Shaping a nanobody against a Pseudorhizobium cupin protein

The target is a quercetin dioxygenase-like cupin family protein from Pseudorhizobium, possibly a single domain of it. The site spans several strands, nearby loops and helical segments, and our binder is a 118-residue nanobody. All structures and binding outcomes here are computed predictions, and none comes from an assay.

Target sequence: MYSYMKGSTHELASLEIAIKAIPDDPRVWVPQAPNVYFRPMFLNTLGGQWCNLLKVTRSGILSRHVHPAPVFGMVMKGKWHYFEHDWVAEEGSFVFEPPGEIHTLNVPEDCEEMITFFNISGCMVYLDKDDRQIGYEDVFTKIDMCRAHYDKIGLGADYVDQFIR

Starting nanobody: QVQLVESGGGLVQAGGSLRLSCAASRSNVLQGYVGWYRQAPGKQRELVADIPHEDFIIYADSVKGRFTIARDNAKNTAYLQMNSLKPEDTAVYYCNARDFEVPGRLLWGQGTQVTVSS

This is the structural model for those sequences.
Amino acid sequence: MYSYMKGSTHELASLEIAIKAIPDDPRVWVPQAPNVYFRPMFLNTLGGQWCNLLKVTRSGILSRHVHPAPVFGMVMKGKWHYFEHDWVAEEGSFVFEPPGEIHTLNVPEDCEEMITFFNISGCMVYLDKDDRQIGYEDVFTKIDMCRAHYDKIGLGADYVDQFIR
Amino acid sequence: QVQLVESGGGLVQAGGSLRLSCAASRSNVLQGYVGWYRQAPGKQRELVADIPHEDFIIYADSVKGRFTIARDNAKNTAYLQMNSLKPEDTAVYYCNARDFEVPGRLLWGQGTQVTVSS
């Protein structure tokens, strides 16, 4: 039988994050690819894992990639599919992506805007058509992208620090 | 491969105007992020103006009020209207967009020369 420890906040405990997922300030969206943006929410540098929203507008594509660790998604708005599969992720869909499969995310032309929450472990490796590595993302590359964008757009390079754990 | 091609550069007297254009070989590339940078001889490439998010525009302080960034999605083209040009605006001007294949990687044009004589 387990009980809660009332009123205790240990000084070494990580701080919670409670934020509005879809931001009111459009500057928070970090450009990633044509018509593709991400919004950081949780950047776990110890675990090598991150949570973000992905926003894709006007038929954007997240290019061919593989991930060696699982990805979980929850569609908040719009729809998307992988060219490699015959199912469609629509608003309210939960998606589990097992490691090792190659994916190319597409938002169809009849979808003005797609927003999906993703929890991503490990890394994402981007591939050309011959499966050669042409790009790489992990929690650290995501932090670097955020710092560069937030510094330029006037939120400050350290704006991302609130999401880092 | 997606290509960006700048045009509209040239020689102009101080106080004059030029309009730069950037055309993309793929129709949706300039709908999201688009930027204009410049590089003077011996200097680092610097931001002139960009559209980091749909309704948000950033101008470098040195060009604010004189330059206007715009785009025309129907023509798949971005523009930089440069008014009240000064000799210190002399540089090669580049447009850029996000690379389609690699998140975070920038796609650059070859540049167009702008020379402002005094």

Numbering is sequential along each chain and follows no antibody scheme. Each step makes replacements in the nanobody and is compared with the reference, the best design so far.

If Q31L+E101R were the only difference from the starting design, would predicted binding stay the same? No, it would fall sharply. In the reference, CDR1's Gln31 hydrogen-bonds to target Asn35, and CDR3's Glu101 makes a backbone hydrogen bond with target Ser63. Leucine has no polar side chain and arginine reverses a charge, but the variant has no reliable pose to show which matters.

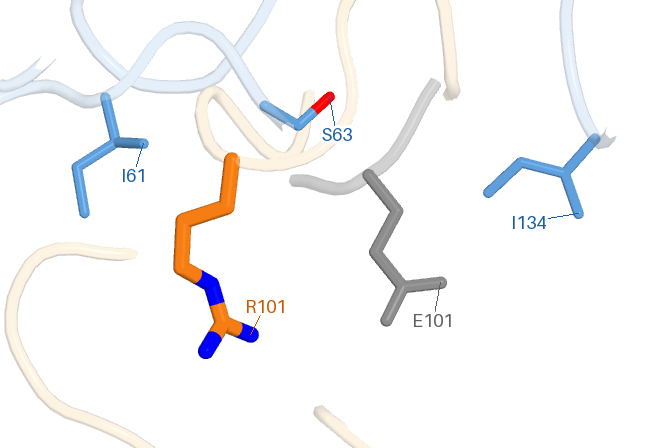
E101R is laid onto the reference pose near target Ile61, Ser63 and Ile134, with the old side chain gray, the new one orange and the target's residues blue. Throughout, dashed lines are the polar contacts of just the one model drawn; the text counts only contacts that most of the models share.

Does H53S+V102I make a better or a worse predicted binder? A worse one, and its placement is uncertain. His53 in CDR2 rests against target Pro26, Trp29 and Tyr37 and hydrogen-bonds to target Lys55, a span serine is probably too small to cover. V102I enlarges a CDR3 side chain beside target Ile134 and Gly135, and may contribute too.

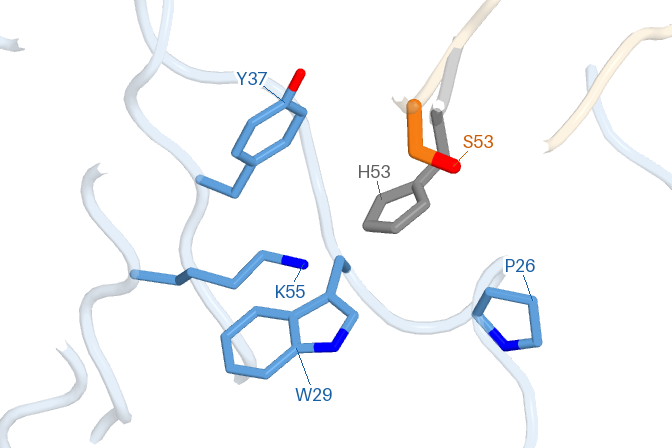
H53S is shown with target Pro26, Trp29, Tyr37 and Lys55.

Would V29F+E54Q count as maturing the predicted affinity? No, it erodes it severely, leaving no dependable pose. Val29 in CDR1 only grazes target Pro34, and Glu54 in CDR2 has no lasting partner, so the contacts do not explain the drop.

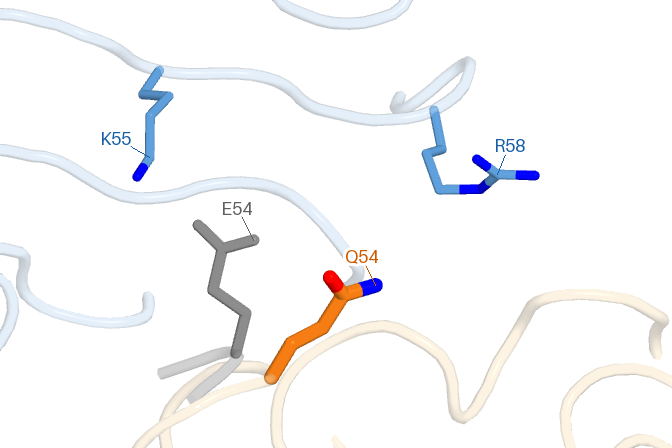
E54Q is laid onto the reference pose near target Lys55 and Arg58.

How would you describe the impact of R98L+V102I on modelled binding? Positive, most likely, and this becomes the reference. Arg98 in CDR3 lies along target Pro31 through Pro34, with its positive charge close to target Lys152. Leucine keeps the nonpolar contact with Pro31 and Ala33 and plausibly relieves that repulsion. The binder's Ile102 holds target Ile134 but leaves Gly135. The pair gains even though the binder's His53 loses its bond to target Lys55.

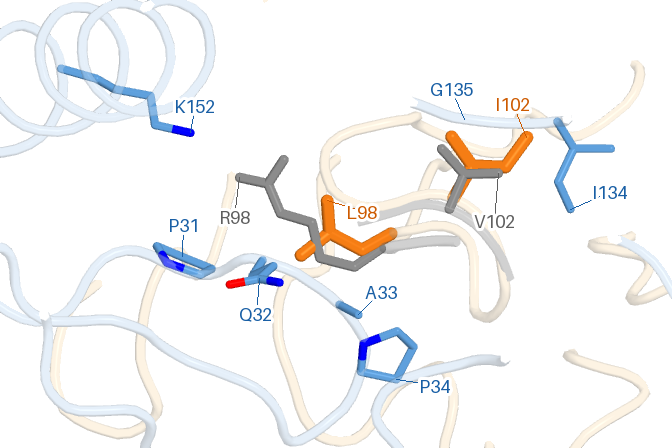
R98L+V102I is shown with target Pro31 through Pro34, Ile134, Gly135 and Lys152.

Should we worry about what V29I+D99R does to predicted binding? Yes, it worsens greatly. Val29 and CDR3's Asp99 both just brush target Pro34. Arginine may put positive charge back into a loop that has just shed it, but without a trustworthy pose this is conjecture.

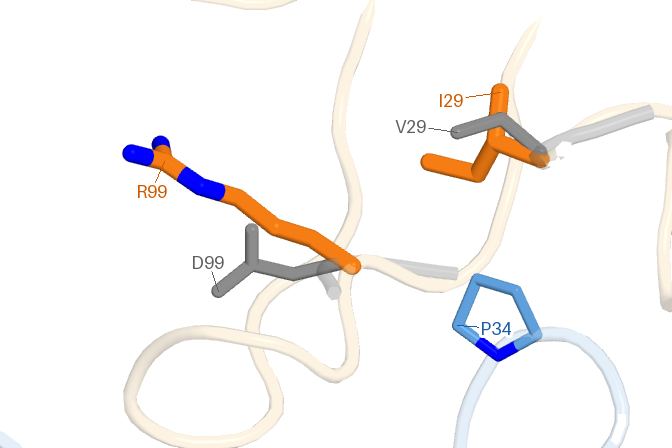
V29I+D99R is laid onto the reference pose beside target Pro34.

With E54D+F100I as the only difference, would predicted binding hold steady? No, it would rise, and both replacements are kept. The shorter Asp54 forms a salt bridge with target Arg58 that glutamate did not, although the binder's Arg71 now sits near that same positive charge. In CDR3, Phe100 leaned on target Ile61, whereas Ile100 settles against target Pro34, a natural partner for an aliphatic side chain. Either change could be responsible.

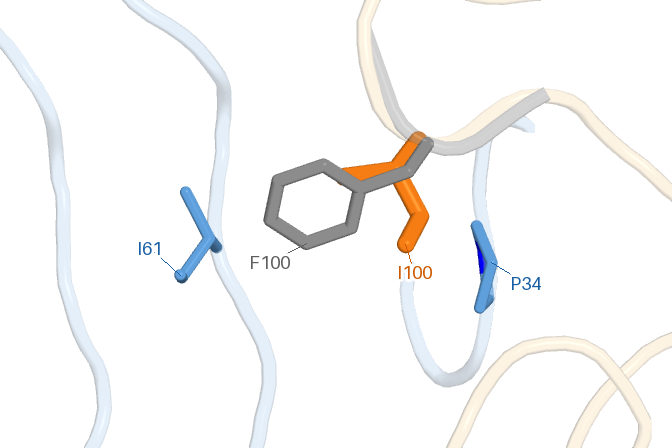
F100I is shown with target Pro34 and Ile61.

Is the binder predicted to be better or worse with V29L+G32E? Much worse. Leu29 meets target Pro34 as lightly as valine did. Gly32 in CDR1 skims target Asn35 and Tyr37, while Glu32 presses on both and hydrogen-bonds to Tyr37. Added contact need not help: a side chain here may crowd the loop or disturb a backbone shape that glycine allows.

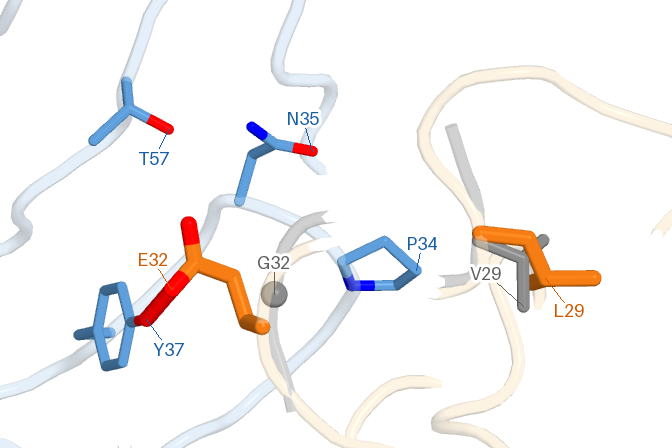
V29L+G32E is shown with target Pro34, Asn35, Tyr37 and Thr57.

Does L98F+D99E mature the modelled affinity? No, it stays about flat, and the reference stands. Phe98 covers target Pro31, Gln32 and Ala33 just as leucine does, and Glu99 remains a marginal acidic neighbor of target Ala33 and Pro34. The patch seems to accept a ring without rewarding it.

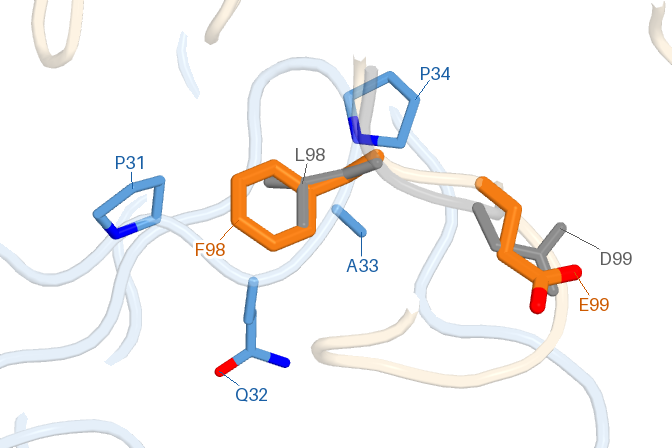
L98F+D99E is shown with target Pro31, Gln32, Ala33 and Pro34.

What impact would you expect from N28G+Y33E in CDR1? A positive one, by the prediction, giving a new reference. Glu33 keeps tyrosine's contact with target Pro31 and adds a salt bridge to target Lys152, which already pairs with the binder's Asp50. Position 28 makes only glancing contact before and after. The charge pairing is the likelier explanation, though glycine could also ease the loop's shape.

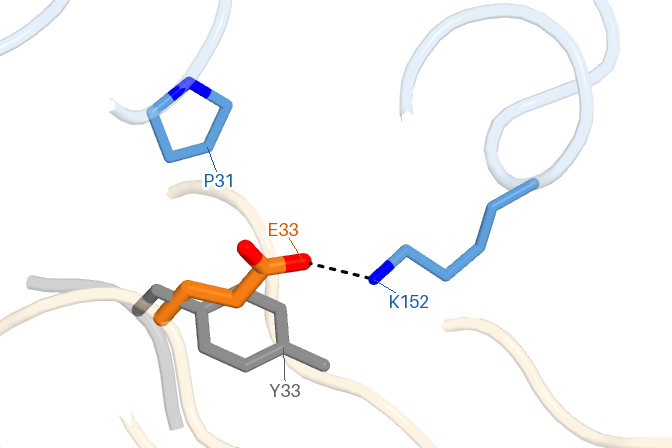
Y33E is shown with target Pro31 and Lys152.

Is G32K+L98V a cause for concern? Yes, binding is predicted to be far worse, and the pose becomes unreliable. Lysine puts a long, charged chain where Gly32 skirts target Pro34 and Asn35. Valine may also be too short to cover target Pro31 through Ala33 as Leu98 does.

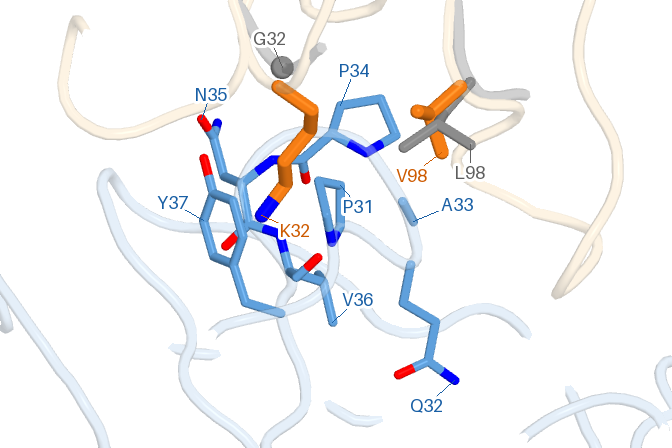
G32K+L98V is laid onto the reference pose along target Pro31 through Tyr37.

Would predicted binding remain the same after G32L+E101S? No, it would drop steeply. Ser101 preserves the backbone bond to target Ser63, and Leu32 gains contact with target Pro34. However, the binder's Gln31 loses target Asn35 and its Asp54 loses target Arg58, which suggests that bulk at position 32 shifts the neighboring loops.

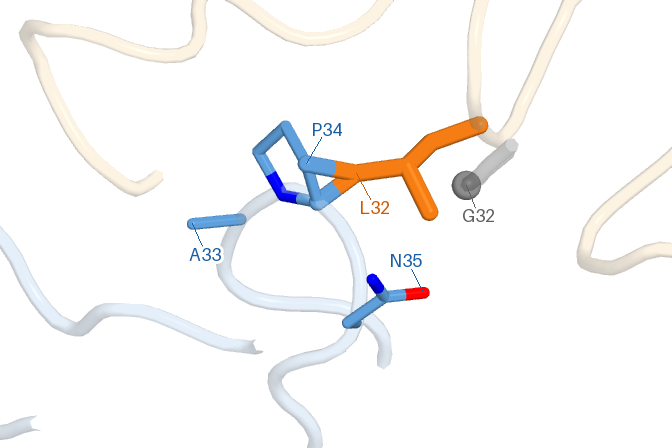
G32L is shown with target Ala33, Pro34 and Asn35.

Can you judge whether G32L+P103Y gives a better or a worse binder? A far worse one is predicted, with no settled pose. Besides filling the glycine position, it removes CDR3's Pro103, which nestles among target Gln32, Leu62 and Tyr126. Tyrosine is larger and less rigid, but its effect cannot be separated from that of Leu32.

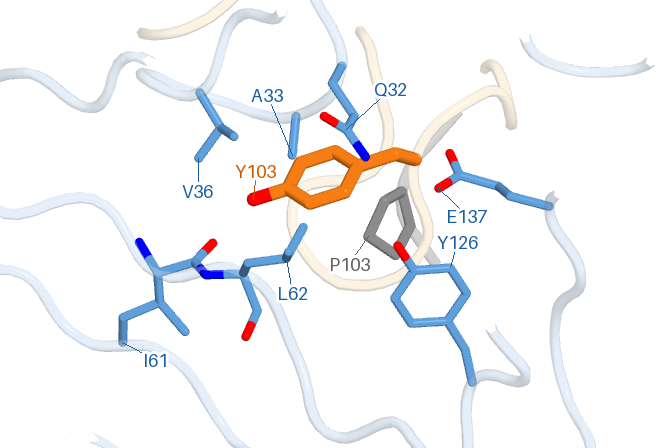
P103Y is laid onto the reference pose near target Gln32, Leu62, Tyr126 and Glu137.

Would you call D54N+L98Y affinity-maturing? No, predicted affinity is about level, so neither replacement is kept. Tyr98 covers the same target stretch as leucine, Pro31 through Ala33. Neutral Asn54 gives up the salt bridge to target Arg58, and the binder's Arg71 is no longer close to that arginine. The bridge may be worth little, or its loss may be offset.

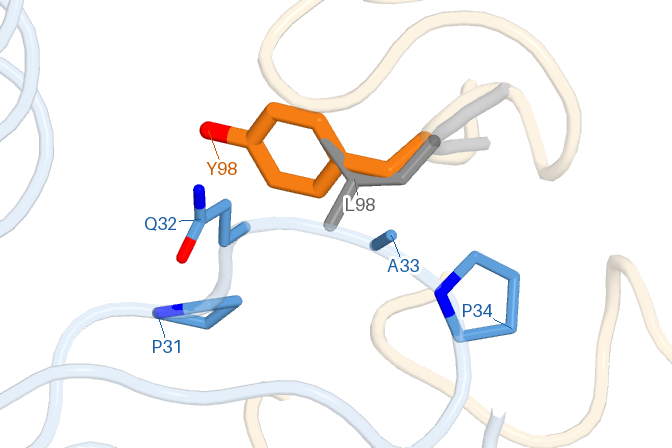
L98Y is shown with target Pro31, Gln32, Ala33 and Pro34.

How would you rate the effect of G32Y+P52E on computed binding? Negative, most likely. Tyr32 lies against target Pro34. In CDR2, Glu52 keeps proline's contact with target Ile153 and forms a salt bridge with target Lys152. Yet the binder's Glu33 loses its own bridge to that lysine, Asp54 parts from target Arg58, and Gln31 from target Asn35. The acids may compete, or bulk at position 32 may again be the trouble.

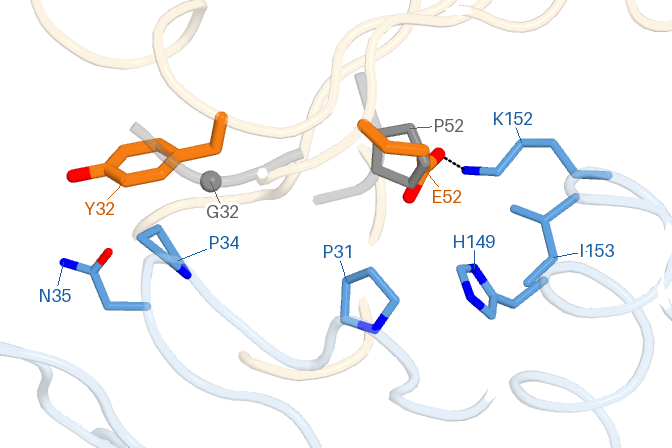
G32Y+P52E is shown with target Pro31, Pro34, Asn35, His149, Lys152 and Ile153.

Need we worry about P52I+F56L in CDR2? No, it is predicted to enhance binding, and it becomes the reference. Ile52 retains target Ile153, reaches target His149 and makes a backbone hydrogen bond with target Tyr37. Leu56 lies against target Arg27 as phenylalanine did. The binder's Gln31 loses its bond to target Asn35, but a fuller fit against the helix plausibly outweighs that, though neither replacement is tested alone.

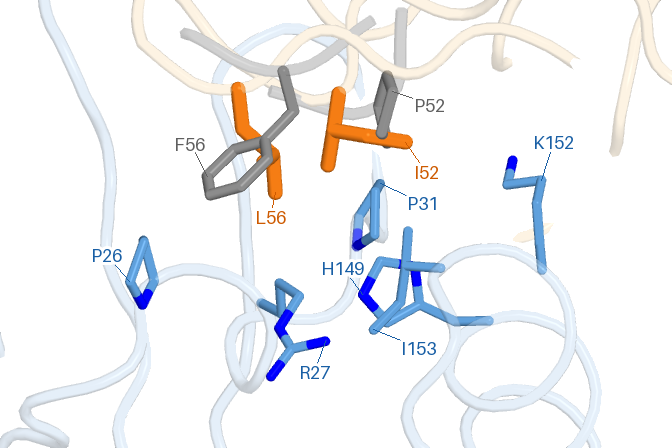
P52I+F56L is shown with target Pro26, Arg27, Pro31, His149, Lys152 and Ile153.

The best design overall carries N28G+Y33E+P52I+E54D+F56L+R98L+F100I+V102I. It is predicted to bind far better than the start, with a confidently modelled interface.

Final nanobody: QVQLVESGGGLVQAGGSLRLSCAASRSGVLQGEVGWYRQAPGKQRELVADIIHDDLIIYADSVKGRFTIARDNAKNTAYLQMNSLKPEDTAVYYCNALDIEIPGRLLWGQGTQVTVSS

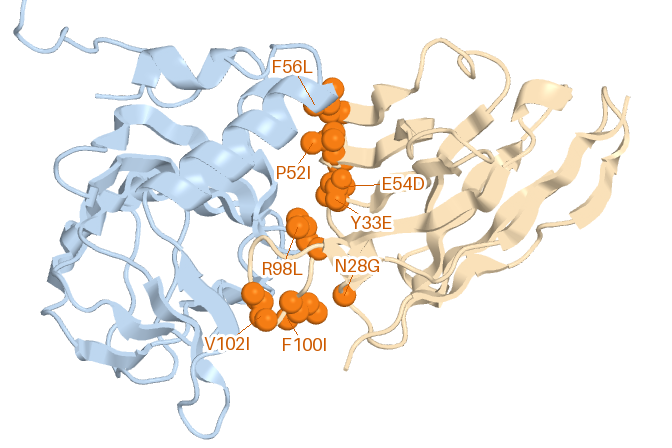
The whole final complex has the target in pale blue and the binder in pale orange, with side chains that differ from the start as orange spheres.

What does this target want from a binder? The predictions favor acids at binder positions 33 and 50 around target Lys152, and isoleucines at 52 and 58 against target Ile153. Over target Pro31 through Pro34, they favor leucine at 98, where aromatic rings also appear tolerated, and isoleucine at 100. The binder's His53 reaches target Pro26 and Tyr37, Leu56 meets target Arg27, Ile102 meets target Ile134, and Pro103 sits by target Leu62 and Tyr126. Backbone bonds tie the binder's Glu101 and Gly104 to target Ser63 and Gln32. An acid at 54 can pair with target Arg58 but seems optional.

The predictions argue against placing positive charge near target Lys152, adding arginine to CDR3 or shrinking the binder's His53. Every variant that replaces the binder's Gly32 or Val29 also fares worse. Because replacements always come in pairs, these cautions are inferences, with the repeated pattern making glycine at 32 the most persuasive.